# Minibinder edits at the surface of the nucleotidase YrfG

The target is YrfG, a GMP/IMP nucleotidase.

Target sequence: MLNWSKIDTVLLDMDGTLLDLHYDNYFWLTVIPEQYARKHKISLDEAKADILHRYQQVHGQINWYCLDYWQQQLDLPIMALKRDIQHLIRIREDVPPFLTELRKAGKQLIMLTNAHPDCAMLKFEHTAIDNYLDGVISTHQYGVSKEHQPLWQQVHQEWQFDKERTLFVDDSLAVLDAAKEFGIGHILAVANPDSQQPHKQFDGFLSTIDFRELIPVE

The site combines a helical stretch, a short strand and the adjoining loops, and it presents both nonpolar and charged side chains. The starting design is a helical minibinder of 66 residues.

Starting sequence: MTEEEYEAAYAELVRQGRALRRRERNSRDPDVQKYSKRLSLYFRVGIGDLETGLRLLEQMRAAAAK

In silico complex, binder last:
């Protein structure tokens, strides 16, 4: 159980935490392989194999999140394809009441996302999720993703939050491990980031499947 | 669009966006504040495409004109 009296700042992941990760998983695991197969005139099975290999080569690095990188590597119009399925972008049902209670309790709410700014703007336009927040940080500002200590060092240096009085919320084990290593005092894992996928397991982290169970914030 | 034309358009976008944000910095209109924050993030990261930036600029202009 979180002790809200010891928390002043909440750092919030976007995809899989505030927004349903289904959009992103569908894009990268269905749309991209289909478009790649069509573009390069290969079978879908061949495209999936090539695409998954390419994903593995950059997983956990900033290029994994870089739209220009993928547009160049795959010769596909990444943002146009993302717009084609924008109807799948949605706020998780439990997020608006949770953020509302956090704001009422006077907590500082900052988004910390690996998302490319073009993708973040599309999601903000569709959801207005940024209206709940005091700030938004795209890790592309620093050229390194949340999986790595230099990101945390630079964000902390610029934003000067108290590590021990900060809650970090994310759905990625590697990112949660990095936050713990950096010394973030409170960490919450989201175990159900994708509405279309089984829940995740997080040994060693407090986890939730429904943010409403964490209110009232006192 | 040539690379030179793209770079010139992007520079003009940044100039107009910063001028608009400066002009509206004391606005209490929630929509103006919202689009100003989005435009600020877009400029801060610096890697977004021109279409996104132009859309943000127009959105902020429309909000400010109300």
């Amino acid at each position: 159980m979180l002790n809200w009296s010891k928390i002043d700042t909440v750092l919030l992941d976007m995809d899989g935490t505030l927004l349903d990760l289904h959009y992103d998983n569908y894009f990268w695991l269905t749309v991209i392989p289909e478009q790649y197969a069509r573009k390069h005139k290969i079978s879908l099975d061949e495209a999936k194999a090539d695409i998954l290999h390419r994903y593995q080569q950059v997983h956990g690095q900033i290029n994994w999140y870089c739209l220009d990188y993928w547009q160049q590597q795959l010769d596909l119009p990444i943002m146009a394809l993302k717009r084609d399925i924008q109807h799948l972008i949605r706020i998780r049902e439990d997020v608006p009441p949770f953020l509302t209670e956090l704001r009422k309790a006077g907590k500082q709410l900052i988004m910390l996302t690996n998302a490319h700014p073009d993708c973040a703007m599309l999601k903000f336009e569709h959801t207005a999720i940024d209206n709940y927040l005091d700030g938004v940080i795209s890790t592309h500002q620093y050229g390194v993703s949340k999986e790595h200590q230099p990101l945390w060092q630079q964000v902390h240096q610029e934003w000067q939050f108290d590590k021990e009085r900060t809650l970090f919320v994310d759905d990625s084990l590697a990112v949660l491990d990095a936050a713990k290593e950096f010394g973030i005092g409170h960490i919450l894992a989201v175990a159900n980031p994708d509405s279309q996928q089984p829940h995740k397991q997080f040994d060693g982290f407090l986890s939730t499947i429904d943010f409403r169970e964490l209110i009232p914030v006192e | 669009m040539t690379e030179e034309e793209y770079e010139a358009a992007y520079a003009e976008l940044v100039r107009q966006g910063r001028a608009l944000r400066r002009r509206e910095r004391n606005s209490r209109d929630p929509d103006v504040q919202k689009y100003s924050k989005r435009l600020s993030l877009y400029f801060r990261v610096g890697i977004g495409d021109l279409e996104t930036g132009l859309r943000l600029l127009e959105q902020m202009r429309a909000a400010a004109a109300k």

All structures and binding effects described here come from model predictions, and experiments might show something different.

At the start, binder helix 2 places Arg38 and Leu41 against the target around Met121. The following binder loop, which includes Arg44, Val45, Ile47 and Asp49, runs past target Pro117, Asp118, His140 and Gln141. From binder helix 3, Thr52 and Leu56 also reach target Met121. Each new design is built from the best design so far and compared with it.

## The binder loop and its flanking helices

G48A/Q59D is predicted to diminish binding greatly. Binder Gly48 lies in the loop and only grazes target His116, Pro117 and Asp118, while Gln59 in helix 3 has slight contact with target Glu125. The edited binder cannot be placed with confidence. Alanine may restrict a turn that glycine allows, and aspartate may be repelled by Glu125, but the two effects cannot be separated. Neither edit is kept.

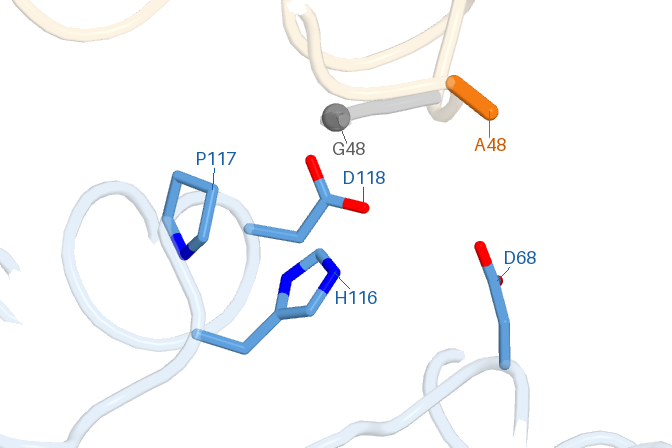
G48A, with the variant laid onto the earlier pose near target His116, Pro117 and Asp118, showing the old side chain in gray, the new one in orange and target residues in blue. Dashes in these pictures mark polar contacts in a single prediction; only those that persist from model to model count as bonds in the text.

With L41M, the design is inferior by the score, and the edit is dropped. Binder Leu41 in helix 2 rests against target Met121 and Val136, whereas the methionine version has no reliable placement. Both side chains are hydrophobic, so shape is the likelier cause: branched leucine may fill this space better than a longer, more flexible chain.

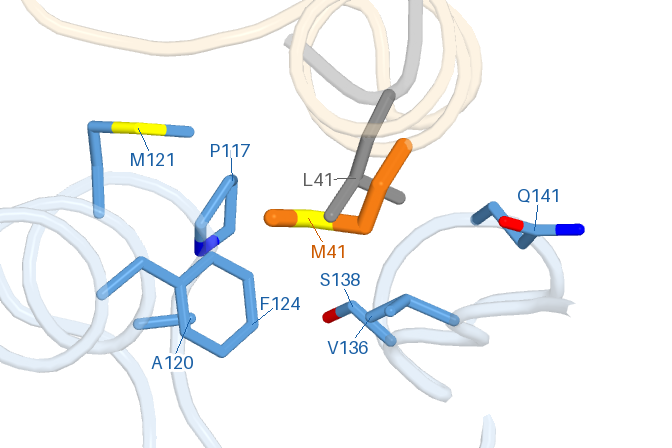
L41M among target Met121, Phe124, Val136 and their neighbours.

D49N/E51T is also predicted to diminish binding. Binder Asp49 forms a backbone hydrogen bond with target Asp118, despite their like charges, and Glu51 in helix 3 brushes target Arg83. Asparagine would remove the repulsion, but threonine gives up a possible attraction to Arg83. The resulting pose is too uncertain to show which matters, and the starting design remains in place.

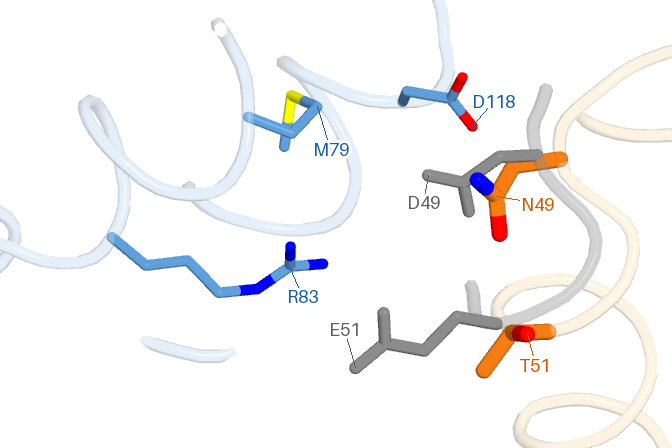
D49N/E51T with target Met79, Arg83 and Asp118.

## Helix 2 and the surface around target Met121

K34Q is predicted to boost binding. Binder Lys34 in helix 2 makes only glancing contact with target Asn131. Glutamine settles against target Asp130 and Asn131 and forms a hydrogen bond with the latter. Its neutral amide can both donate and accept hydrogen bonds, which plausibly suits an asparagine partner. This becomes the best design so far.

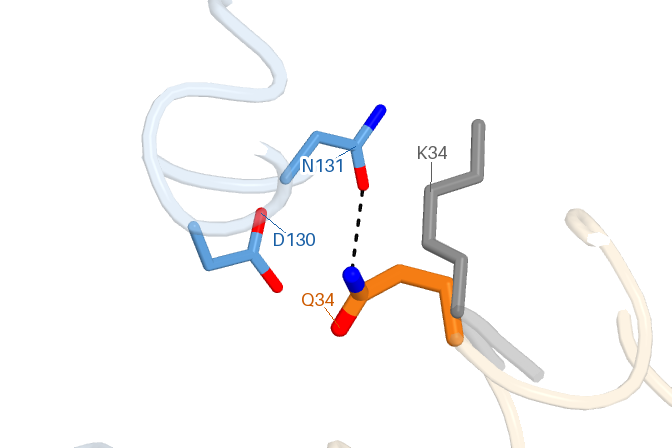
K34Q beside target Asp130 and Asn131.

The L41V/G48M design is far inferior by the score. The shorter valine at binder position 41 keeps contact with target Val136 but loses Met121, and methionine at 48 finds no lasting partner. Elsewhere, binder Lys37 gains hydrogen bonds to the backbone of target Asp130 and Leu133, and binder Tyr42 meets target Pro117, while the salt bridge from binder Glu51 to target Arg83 disappears. Poorer hydrophobic filling or the loss of the loop glycine could outweigh the new contacts. Both edits are discarded.

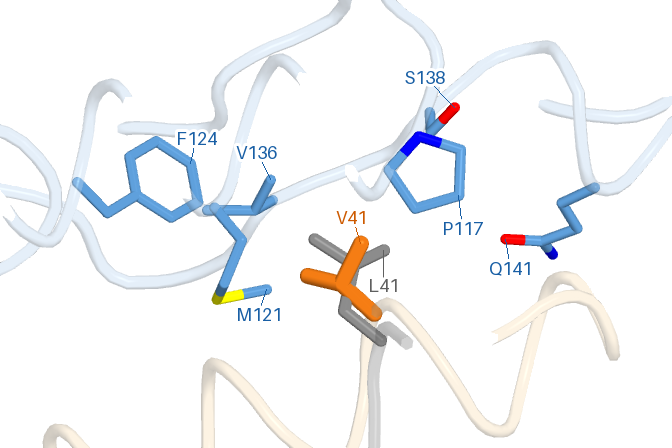
L41V with target Met121, Phe124, Val136 and nearby residues.

A large drop in predicted binding follows R38N, which is not retained. Binder Arg38 lies along target Met121 and Phe124, donates a hydrogen bond to the Phe124 backbone and forms a salt bridge with target Asp130. With asparagine, no dependable pose emerges. The short, neutral side chain probably cannot replace arginine's combination of a long nonpolar stem and a charged tip.

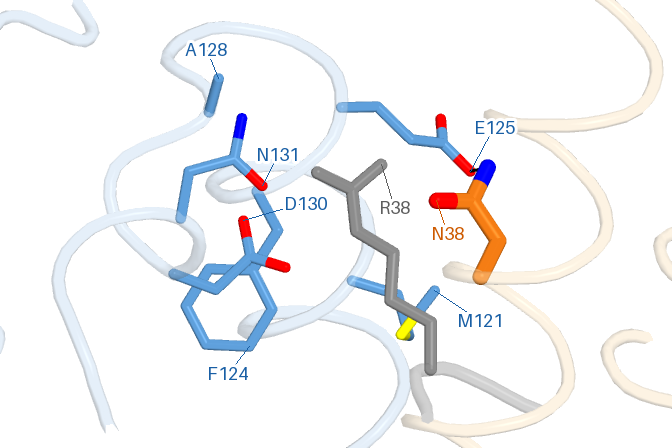
R38N near target Met121, Phe124 and Asp130.

Y42W/L56F is predicted to diminish binding sharply. In the best design so far, binder Tyr42 in helix 2 skims target Pro117, Asp118 and Met121, and Leu56 in helix 3 rests on Met121. Both edits add bulk near the same target methionine, and the binder's position becomes uncertain. Crowding is a reasonable explanation, although neither ring can be singled out. The pair is set aside.

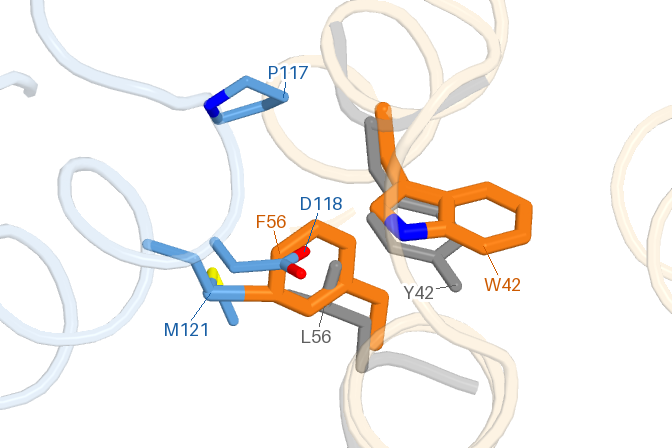
Y42W/L56F around target Pro117, Asp118 and Met121.

By the score, R38Y/T52N is far inferior, and it too is dropped. It replaces binder Arg38 together with Thr52 of helix 3, which at this stage touches target Met121 and hydrogen-bonds to target Arg83. The model gives no trustworthy arrangement for the complex. Tyrosine offers nonpolar surface but cannot form a salt bridge with target Asp130. This agrees with R38N in suggesting a need for arginine's reach and charge, though T52N may contribute.

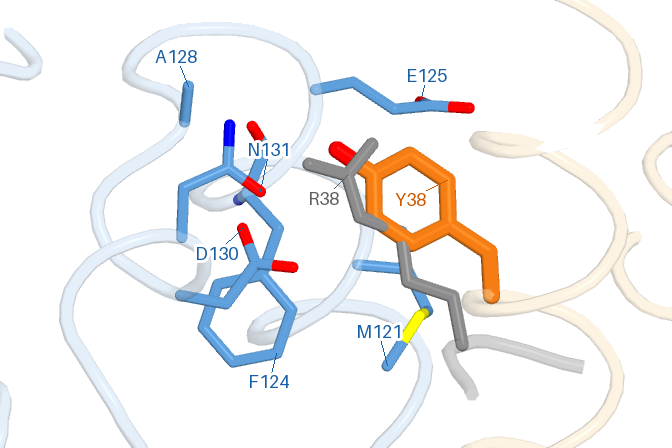
R38Y near target Phe124, Glu125 and Asp130.

## Helix 1, Tyr42 and the binder's periphery

Y10W yields a design that is superior by the score, and it is carried forward with K34Q. Binder position 10 is in helix 1, where neither tyrosine nor tryptophan has sustained contact with the target. Binder Lys37 gains hydrogen bonds to the backbone of target Asp130 and Leu133, and binder Tyr42 now rests on target Pro117. Binder Glu51 loses its salt bridge with target Arg83, and binder Thr52 leaves target Met121.

The larger ring may alter how the binder's helices sit together. However, the same new contacts appear in the much poorer L41V/G48M design, so they do not explain the gain on their own.

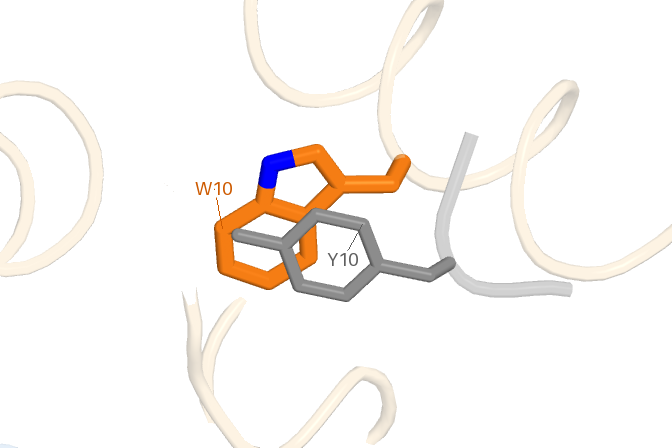
Y10W, with no target residue close enough to be drawn.

Y42L is predicted to diminish binding by a wide margin. Binder Tyr42 now lies against target Pro117 and Met121 and hydrogen-bonds to target Asp118, whereas leucine only grazes Pro117 and Asp118. Binder Ile47 also loses Pro117, although binder Thr52 regains Met121. Tyrosine appears to suit this spot because its flat ring covers the proline while its hydroxyl can pair with the neighbouring acid. Leucine offers neither feature, and tyrosine stays.

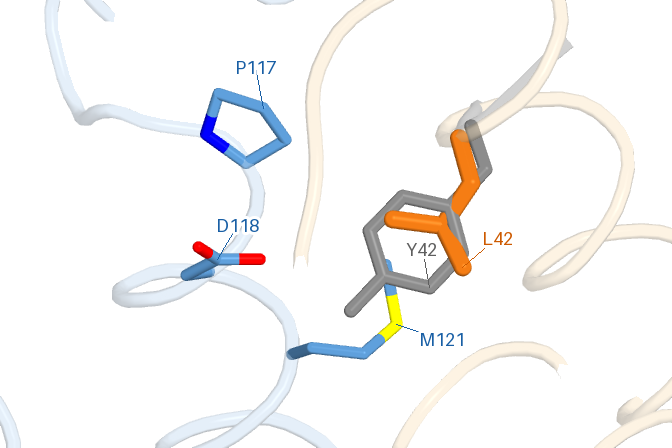
Y42L against target Pro117, Asp118 and Met121.

The V45E/K66R pair is predicted to boost binding, giving a new best design so far. Binder Val45 in the loop contacts target Pro117, His140 and Gln141, but glutamate has no persistent partner. Position 66, at the binder's C terminus, makes no stable target contact as either lysine or arginine.

Along helix 2, binder Lys37 gains contact with target Gly135, Ser40 forms a backbone hydrogen bond with target Gln141, and Leu41 reaches target Phe124. Binder Ile47 loses target His116. The helix may seat better after a small shift, but neither edit is tested alone, so the gain belongs to the pair.

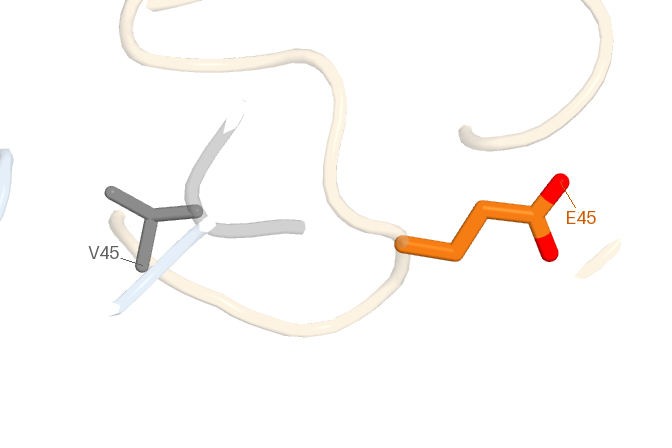
V45E, with the old binder laid onto the new pose and no target residue close enough to be drawn.

## The loop and the rim of the interface

D49E leaves predicted binding about the same and is not adopted. Glutamate at this binder loop position preserves the backbone hydrogen bond with target Asp118, while placing its negative charge close to that residue. A bond made through the backbone can evidently survive a modest lengthening of the side chain.

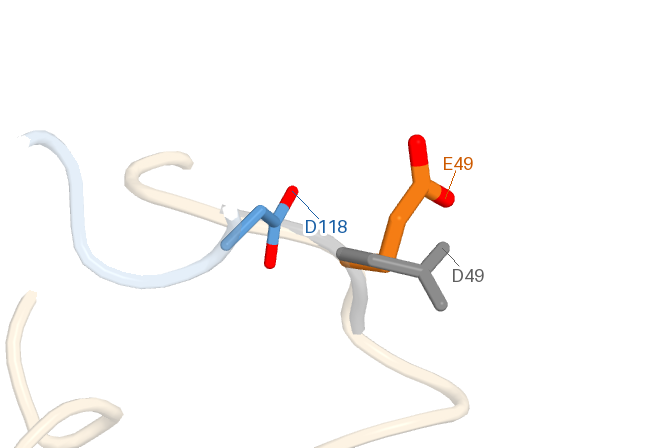
D49E beside target Asp118.

D49M makes the design far inferior by the score, so aspartate remains. Methionine at binder position 49 lies against target His116 and Pro117, but the hydrogen bond with Asp118 is gone. Binder Arg44 also loses its hydrogen bond to the backbone of target Gln141, while binder Leu41 picks up target Ser138. The hydrophobic side chain may draw the loop into a different arrangement, in which added packing does not repay the lost polar contacts.

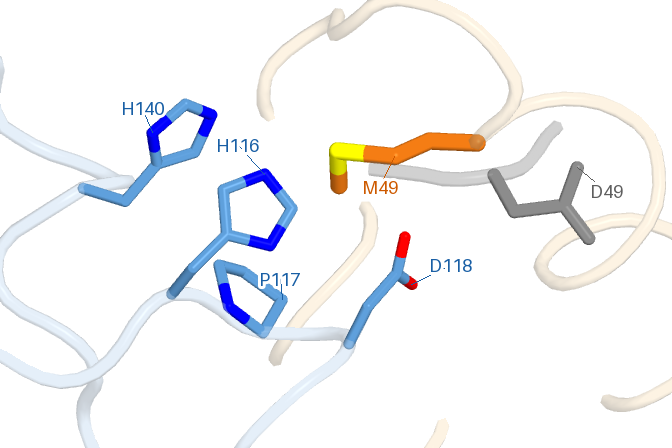
D49M with target His116, Pro117, Asp118 and His140.

The score is essentially unmoved by S36A, and the edit is not kept. Binder position 36 belongs to helix 2, but neither serine nor alanine engages the target consistently. Alanine generally favors helices, yet that brings no evident benefit here.

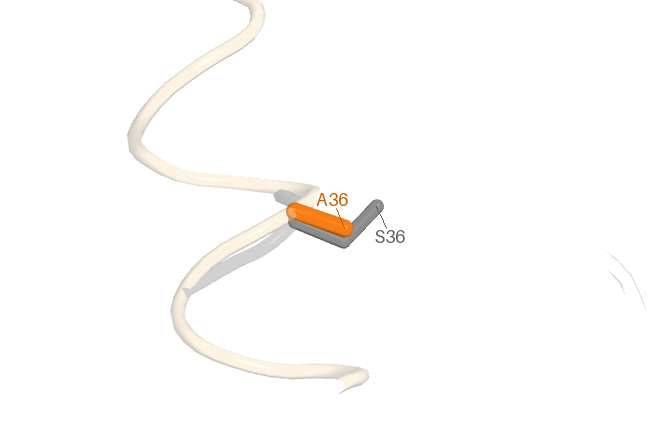
S36A, with no target residue near enough to be shown.

R44Q/D49Y is predicted to diminish binding substantially and is discarded. Before the edits, binder Arg44 rests against target Gln141 and hydrogen-bonds to its backbone, while binder Asp49 holds the backbone link to target Asp118. Afterwards the binder's location is unresolved. A bulky, uncharged residue at 49 may disturb the loop, as methionine seems to, but an effect of R44Q cannot be excluded.

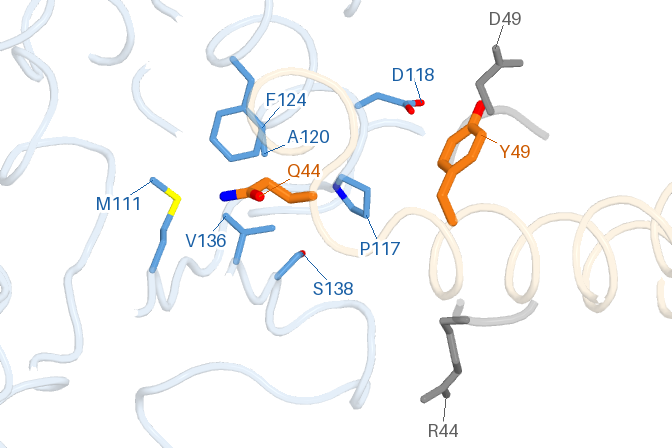
R44Q/D49Y, with the variant laid onto the earlier pose near target Pro117, Asp118, Phe124 and Val136.

With R55L, predicted binding hardly changes. Binder Arg55 in helix 3 has only marginal contact with target Glu125, and leucine has no regular contact at all. The opposite charges seem to contribute little at this rim of the interface. The best design so far keeps its arginine.

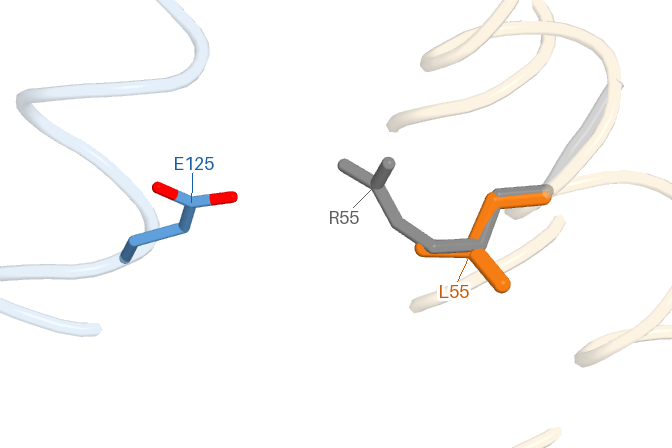
R55L near target Glu125.

The R44V design is about level by the score and is not carried forward. Valine in the binder loop still touches target Gln141 but cannot make arginine's hydrogen bond to the backbone, and binder Ile47 gains contact with target His140. That hydrogen bond therefore appears dispensable, or is offset by the new packing. This tolerance makes D49Y the likelier problem in R44Q/D49Y, without proving it.

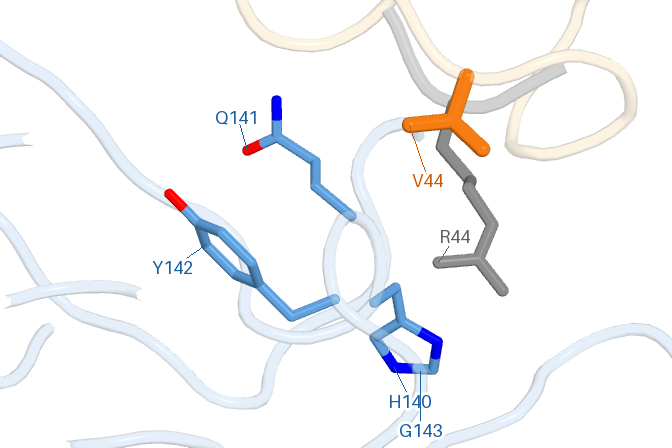
R44V beside target His140, Gln141, Tyr142 and Gly143.

Q34K, which restores the starting residue, has no clear effect on predicted binding, and glutamine is retained. The hydrogen bond from binder Gln34 to target Asn131 gives way to light contact between lysine and target Asp130 and Asn131. The earlier advantage of glutamine thus seems to depend on the rest of the design, perhaps because binder Lys37 now also grips this region.

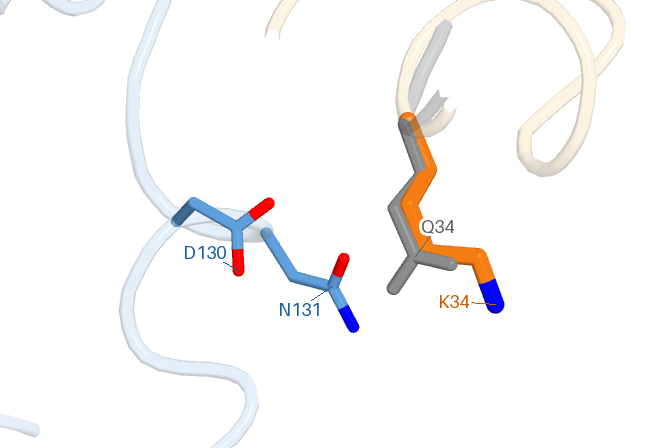
Q34K next to target Asp130 and Asn131.

## The complete interface

The best design overall carries Y10W/K34Q/V45E/K66R. It is far superior to the starting design by the score, and its interface is predicted with confidence.

Final sequence: MTEEEYEAAWAELVRQGRALRRRERNSRDPDVQQYSKRLSLYFREGIGDLETGLRLLEQMRAAAAR

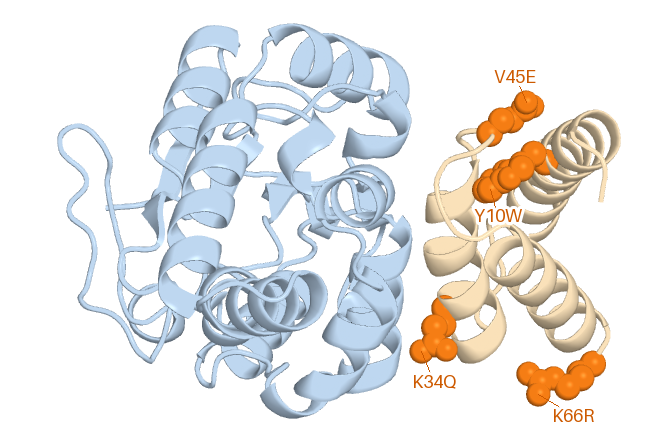
The whole final complex, with the target in pale blue, the binder in pale orange and the side chains that differ from the start as orange spheres.

The predictions favor an interface carried by binder helix 2. Position 38 calls for arginine, which spans target Met121 and Phe124 and pairs with Asp130. Position 41 favors leucine against target Phe124 and Val136, and position 42 favors tyrosine, which covers target Pro117 and hydrogen-bonds to Asp118. Binder Lys37 and Ser40 add hydrogen bonds, while binder Ile47 and Leu56 meet target Pro117 and Met121, although none of these is edited alone.

In the binder loop, aspartate or glutamate at 49 preserves the backbone link to target Asp118. Glycine is the cautious choice at 48, since both designs that replace it fare much worse, albeit with a second edit. Binder positions 34, 36, 44 and 55 tolerate the single edits tried in the final background. Trp10 and the Glu45/Arg66 pair are favored without direct target contact.

The predictions argue against replacing binder Arg38 with a neutral residue, reshaping Leu41, swapping Tyr42 for an aliphatic side chain, enlarging positions 42 and 56 together, or placing a large hydrophobic residue at 49.